Mutations in a nanobody designed against a Rieske domain-containing protein

The binder covers a surface of strands and adjoining loops on a Rieske domain-containing protein from Intrasporangiaceae. The surface includes arginines, several valines, a leucine and a histidine. All structures and effects on binding described here come from computation, not experiment.

Target sequence: MASARVASARVAPDLVALCGLKHVPTRHGAAITVAGVPLALFRAGDRVWAVEDRNPYTGCGVAGGRMSRVGRTPVVVSPMYHLVFDLRTGACLNAVGLPQQRLRTVPVEVVADVVHIDVTALRADRAVAVGVSA

Starting nanobody sequence: QVQLQESGGGLVQPGGSLRLSCAASGSSFPIDIMGWYRQVPGKERELVATIFLDGDAMFADSARGRFTISRGNAKNTVYLQMNNLKPEDTAVYYCWSETEEPNTGATWGQGTQVTVSS

Modelled complex:
């Protein structure tokens, strides 16, 4: 119905439905592999964030981490070393004294309680998604 | 600006106990995540324990079973109870807290020395 306008502008060109919102837990993440890329989904209320399921400092997964918050910022506290990652930007909030590295984030939309992800960034070179509006 | 002050360090014999305190000031709201790291001179800081606002906690393997962490719900103070201390627990212990301020990252205390020797 209203989705006809979605094709025109700011929606990433290759959104794929993943799962119902209710299947994403709220205390820790859900691991899922999409287009060969391991991802972790995190949820707070009606909001979902997706990141590559690989801690940039350790190479270990983050899906088992504790979802929490810092003020209004959604975070995951990694299972190993308790690194605190901002789920919106991938920045590590407690990496002072370490080289800055980011948890790779992936654009997500929730439409009618279904989680969608932009697979264009996953299939290409895993760089910044092409065709996403600024 | 959040400031952290550690206390409770000292000299203790192997098998003994110490309780470290960290008081946060300068925050107008409860700090969501706080914890403890430790550092032996010449080495990187290593994790000890992390505590969340609801009192839930996570521990490094070296601390699990021997240390407990708690906080005062109405105050930004955390406590690290260290039991059955071993010589390898000798280090400077740093309190750490998150900060909501953009681009500032974590805040660290000045540290308190713990020495475990016979």
């Amino acid at each position: 119905m209203a989705s006809a306008r979605v094709a025109s502008a700011r929606v990433a060109p290759d959104l794929v439905a993943l799962c119902g919102l209710k299947h994403v837990p709220t205390r820790h993440g859900a691991a899922i592999t999409v287009a060969g890329v391991p991802l972790a989904l995190f949820r707070a209320g009606d909001r979902v964030w997706a990141v590559e399921d690989r801690n940039p400092y350790t190479g270990c997964g983050v899906a088992g981490g504790r979802m929490s918050r810092v003020g209004r910022t959604p975070v995951v506290v990694s299972p190993m070393y308790h690194l605190v990652f901002d789920l919106r930007t991938g920045a590590c909030l407690n990496a002072v004294g370490l080289p800055q590295q980011r948890l790779r984030t992936v654009p997500v939309e929730v439409v009618a309680d279904v989680v969608h992800i932009d697979v264009t960034a996953l299939r290409a070179d895993r760089a910044v998604a092409v065709g996403v509006s600024a | 600006q959040v400031q952290l002050q550690e206390s409770g360090g000292g000299l203790v014999q192997p098998g003994g106990s110490l309780r470290l305190s960290c008081a946060a000031s300068g925050s107008s709201f409860p700090i969501d995540i706080m914890g403890w790291y430790r550092q032996v001179p010449g080495k990187e800081r290593e994790l000890v324990a992390t505590i969340f606002l609801d009192g839930d906690a996570m521990f490094a393997d070296s601390a699990r079973g021997r240390f407990t962490i708690s906080r005062g719900n109405a105050k930004n103070t955390v406590y690290l109870q260290m039991n059955n201390l071993k010589p390898e627990d000798t280090a400077v212990y740093y309190c750490w807290s998150e900060t909501e301020e953009p681009n500032t990252g974590a805040t660290w205390g000045q540290g308190t020395q713990v020495t475990v020797s016979s």

Residues are numbered sequentially along each chain, not by an antibody convention. Mutations are always in the binder, and each variant is compared with the reference, the best design up to that point.

For the binder carrying F to I at position 52, in CDR2, association is predicted to be strongly disfavored relative to the starting design. The phenylalanine lies against target R66, S68 and V77. The smaller isoleucine may cover less of this patch, but the variant cannot be placed reliably enough to tell.

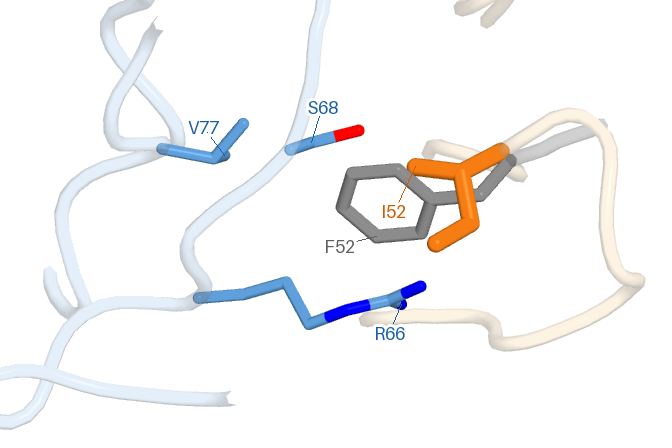
F to I at position 52, overlaid on the reference pose near target R66, S68 and V77, with the old side chain gray, the new one orange and target residues blue. Each close-up shows one of several predicted models, with close polar atoms joined by dashes; the discussion ignores those that don't recur across predictions.

Our model suggests that T to I at position 50, also in CDR2, greatly hinders recognition. The threonine rests against target H82 and forms a hydrogen bond with it. Isoleucine has no hydroxyl for that bond, which may be costly in this reference, although its binding geometry is uncertain.

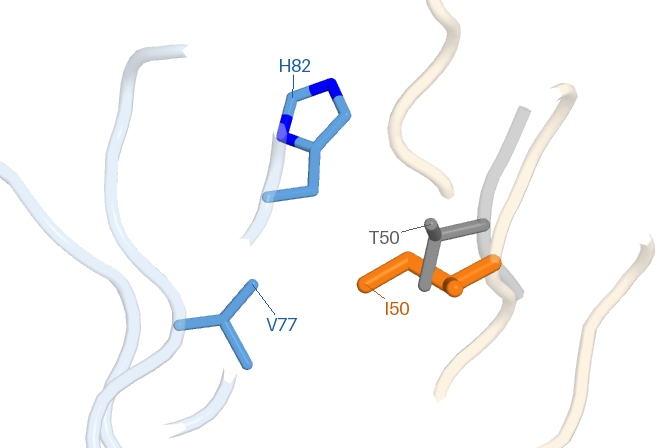
T to I at position 50, with target V77 and H82.

If D to A at position 54 and E to D at position 100 are made together, binding is likely to be poorer. Binder D54 forms a salt bridge with target R66, and E100, in CDR3, contacts target G71. One mutation removes a charge and the other shortens a side chain. No dependable complex emerges, and their effects cannot be separated.

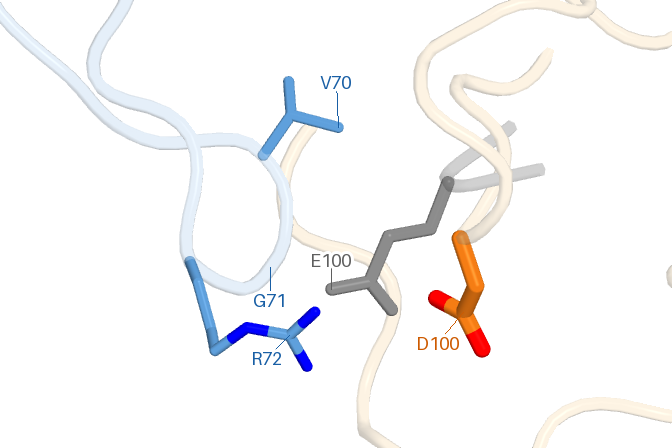
E to D at position 100, with target V70, G71 and R72.

F to I at position 52 is evaluated together with E to L at position 98, and the computed call is favorable. Binder I52 retains only target R66 from the phenylalanine's patch. In CDR3, E98 meets only target V70, whereas L98 reaches V70, V84 and L93. Binder T104 gains contact with target L93, while binder Y37 loses a hydrogen bond to the target Y81 backbone and binder W96 leaves target V84. Since I52 alone fares badly, the gain points to L98, which plausibly suits this hydrophobic patch better than a carboxylate does. Both mutations enter the reference.

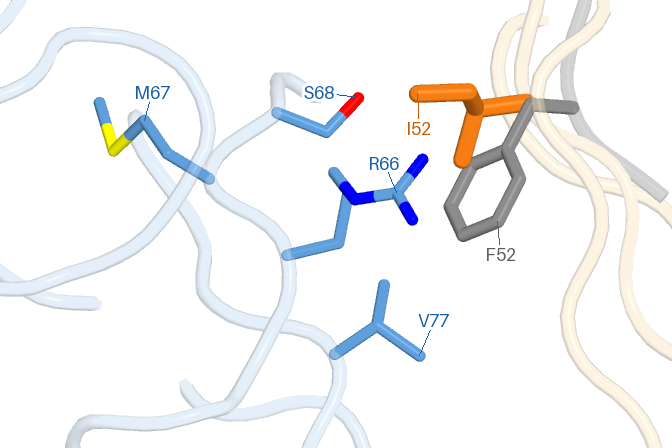
F to I at position 52, with target R66, M67, S68 and V77.

With T to L at position 104, in CDR3, the modelled association is favored over the reference. Threonine contacts target L93, and leucine adds V70 and T73. The longer nonpolar side chain probably extends the cluster around binder L98. Binder M58 also gains contact with target R66. The mutation is carried forward.

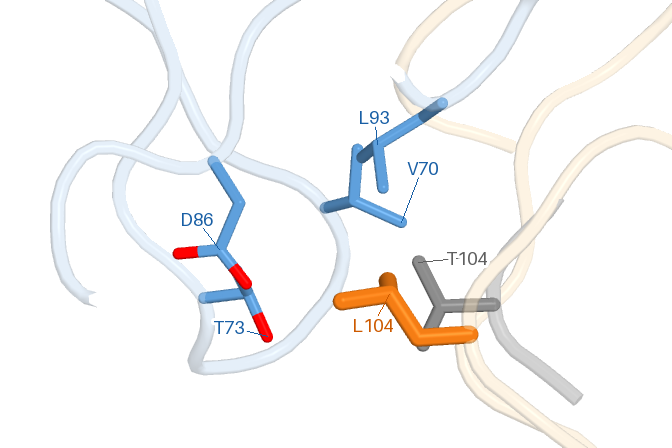
T to L at position 104, with target V70, T73, D86 and L93.

Our model suggests that L to S at position 53 leaves recognition about the same. The leucine has no persistent target contact, and the serine only grazes target R69, consistent with a peripheral position. A backbone hydrogen bond appears between binder A106 and target L93 without evident benefit. The reference is unchanged.

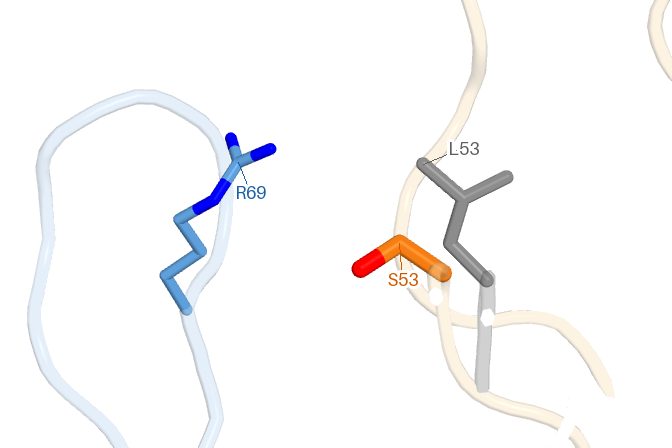
L to S at position 53, with target R69.

If L to K at position 98 is made, binding is expected to be much poorer. The leucine sits among target V70, V84 and L93, where a charge would be hard to accommodate. This reading agrees with the earlier replacement of glutamate, although the lysine variant has no reliable placement.

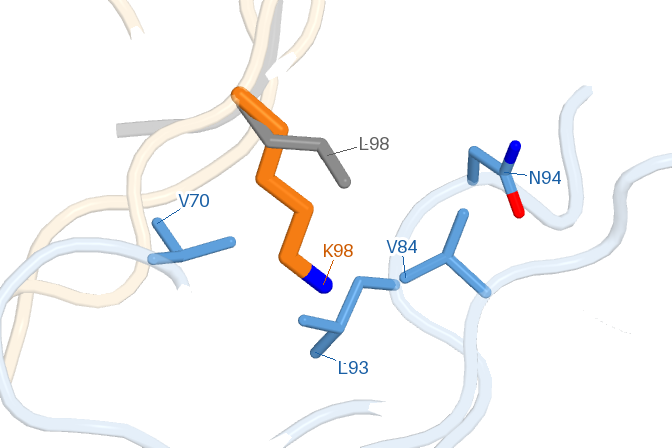
L to K at position 98, overlaid on the reference pose near target V70, V84, L93 and N94.

For D to P at position 32 combined with D to G at position 56, the computed call is strongly unfavorable. Binder D32, in CDR1, lies against target R69 and V70, forms a salt bridge with R69 and hydrogen-bonds to the G71 backbone. Binder D56 pairs with target R66. The mutations remove acids facing arginines and alter backbone flexibility, but the geometry is uncertain and neither can be singled out.

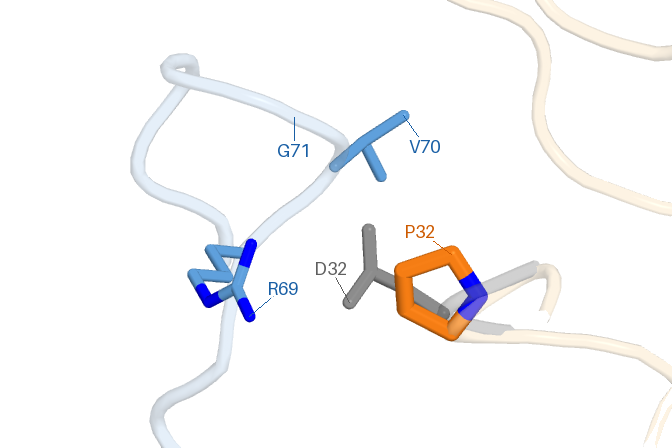
D to P at position 32, overlaid on the reference pose near target R69, V70 and G71.

For the binder carrying I to T at position 33, predicted association is strongly disfavored. Isoleucine contacts target V70, whereas threonine hydrogen-bonds to target S68. Binder D32 loses its contact with target V70 and its bond to G71, and binder E100 loses its bond to the target R72 backbone. The new polar contact apparently fails to offset this wider loosening.

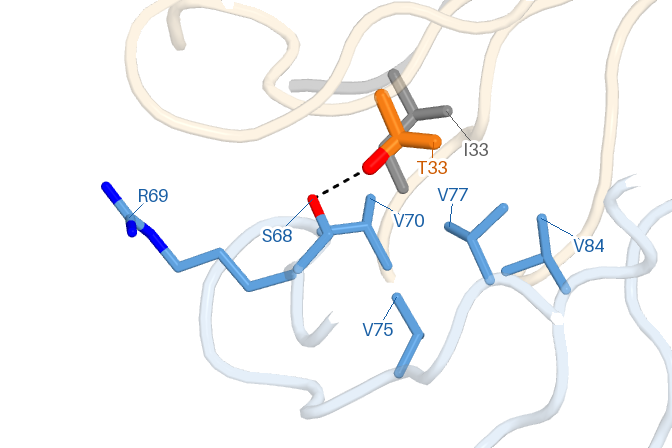
I to T at position 33, with target S68, R69, V70, V75, V77 and V84.

Our model suggests that I to K at position 33 with F to H at position 59 greatly hinders recognition. Binder I33 rests on target V70, while F59 only brushes target H82. A charge beside the valine is a plausible cause, in keeping with the threonine result. However, the complex is poorly defined and the histidine may contribute.

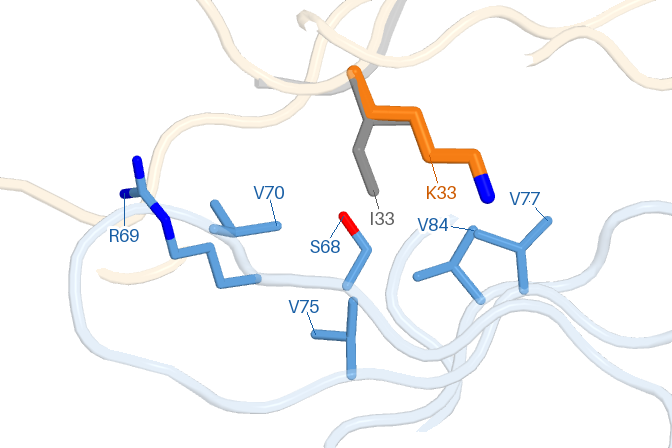
I to K at position 33, overlaid on the reference pose near target S68, R69, V70, V75, V77 and V84.

If T to H at position 50 and E to N at position 100 are made, predicted binding is much poorer. Binder H50 still lies against target H82 but lacks the threonine's hydrogen bond. Binder E100 runs along target V70, G71 and R72, bonding to the R72 and T73 backbone and to the T73 side chain. The shorter, neutral N100 only skims V70 and T73. Binder W96 gains contact with target N94. The lost network may matter, but neither mutation is isolated.

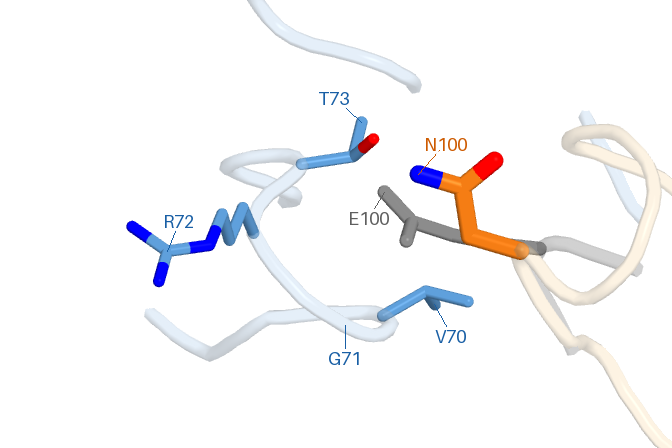
E to N at position 100, with target V70, G71, R72 and T73.

D to Y at position 32 is evaluated alone, and the computed call is strongly unfavorable. Tyrosine contacts and hydrogen-bonds to target R69, but the aspartate's salt bridge, V70 contact and G71 backbone bond disappear. Binder I33 also leaves target V70. A compact acid appears to fit this site better than a bulky ring.

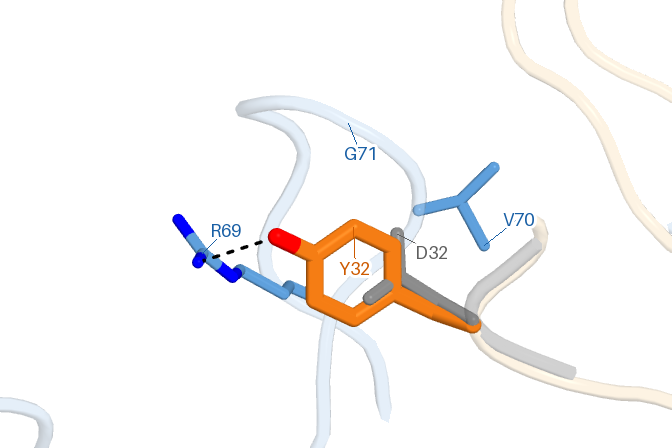
D to Y at position 32, with target R69, V70 and G71.

With T to I at position 50, now in the background of I52, L98 and L104, modelled association is favored over the reference. The hydrogen bond to target H82 gives way to light contacts with H82, V84 and N94, and binder Y37 gains a hydrogen bond to target N94. These contacts do not fully explain the reversal from the earlier result, which suggests that the effect depends on the surrounding binder residues. The mutation joins the reference.

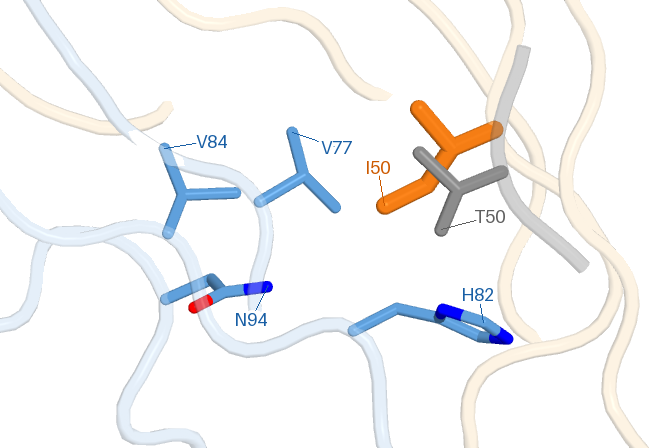
T to I at position 50, with target V77, H82, V84 and N94.

Our model suggests that D to N at position 32 with D to Y at position 54 hinders recognition. In this reference, D32 contacts target R69 and V70 and bonds to the G71 backbone. N32 keeps only R69, bonding to its backbone. Binder D54 forms salt bridges with target R27 and R66, whereas Y54 has no lasting contact. Binder E100 also stops lying against target R72. Either mutation could account for the decline.

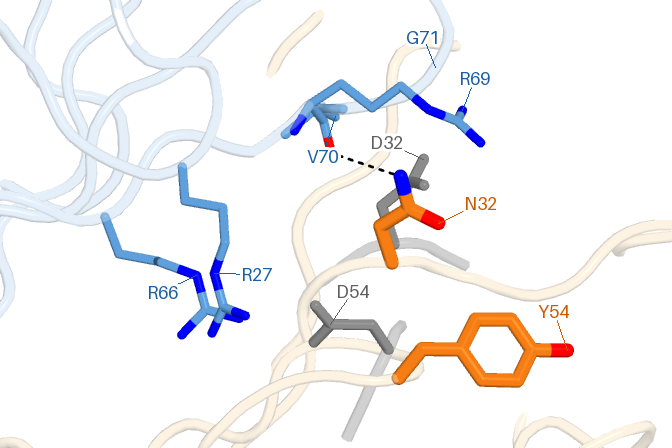
D to N at position 32 and D to Y at position 54, with target R27, R66, R69, V70 and G71.

If D to W at position 32 and L to E at position 104 are made, binding is likely to be much poorer. Tryptophan lies along target R69, V70 and G71 but lacks the aspartate's backbone bond. Binder E104 keeps none of the leucine's contacts with target V70, T73 and L93. Bulk at position 32 and charge at position 104 are both plausible causes.

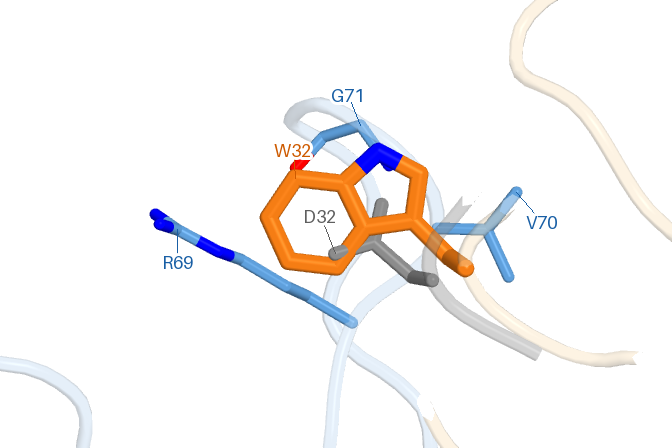
D to W at position 32, with target R69, V70 and G71.

The best design overall carries I50, I52, L98 and L104. Its interface is modelled with confidence, and its predicted binding is far better than that of the starting design.

Final nanobody sequence: QVQLQESGGGLVQPGGSLRLSCAASGSSFPIDIMGWYRQVPGKERELVAIIILDGDAMFADSARGRFTISRGNAKNTVYLQMNNLKPEDTAVYYCWSLTEEPNLGATWGQGTQVTVSS

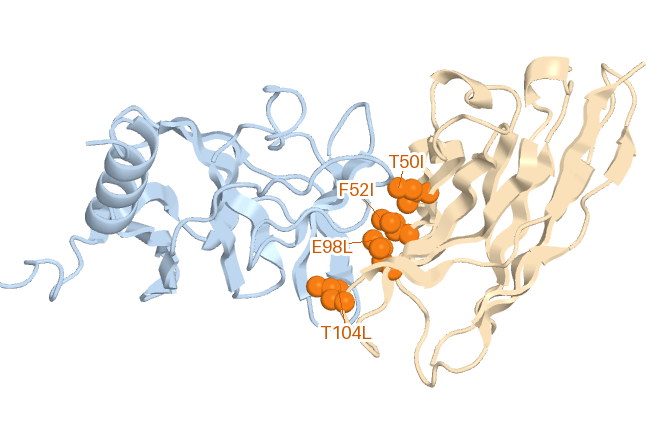
The whole final complex, with the target pale blue, the binder pale orange and side chains that differ from the start as orange spheres.

For this target, the predictions favor leucines at binder positions 98 and 104, covering the largely nonpolar patch of target V70, T73, V84 and L93. They also favor keeping binder I33 over threonine, although it is not a prominent contact in the final model.

Around this patch, the favored designs retain acidic side chains. Binder D32 bonds to the target G71 backbone, E100 engages target R72 and T73, and D54 and D56 pair with target R27 and R66. Only D32 is tested singly, so support for the others is weaker. Binder M58 adds contact with target R66, V77 and H82, and W96 and W108 meet target N94 and V96, respectively, though these binder residues are never varied. Position 53 tolerates serine.

The predictions argue against charge at position 98 and probably 104, polar residues at 33 and large rings at 32. Isoleucines at positions 50 and 52 appear in favored designs only alongside L98, and each is strongly disfavored alone in the starting design.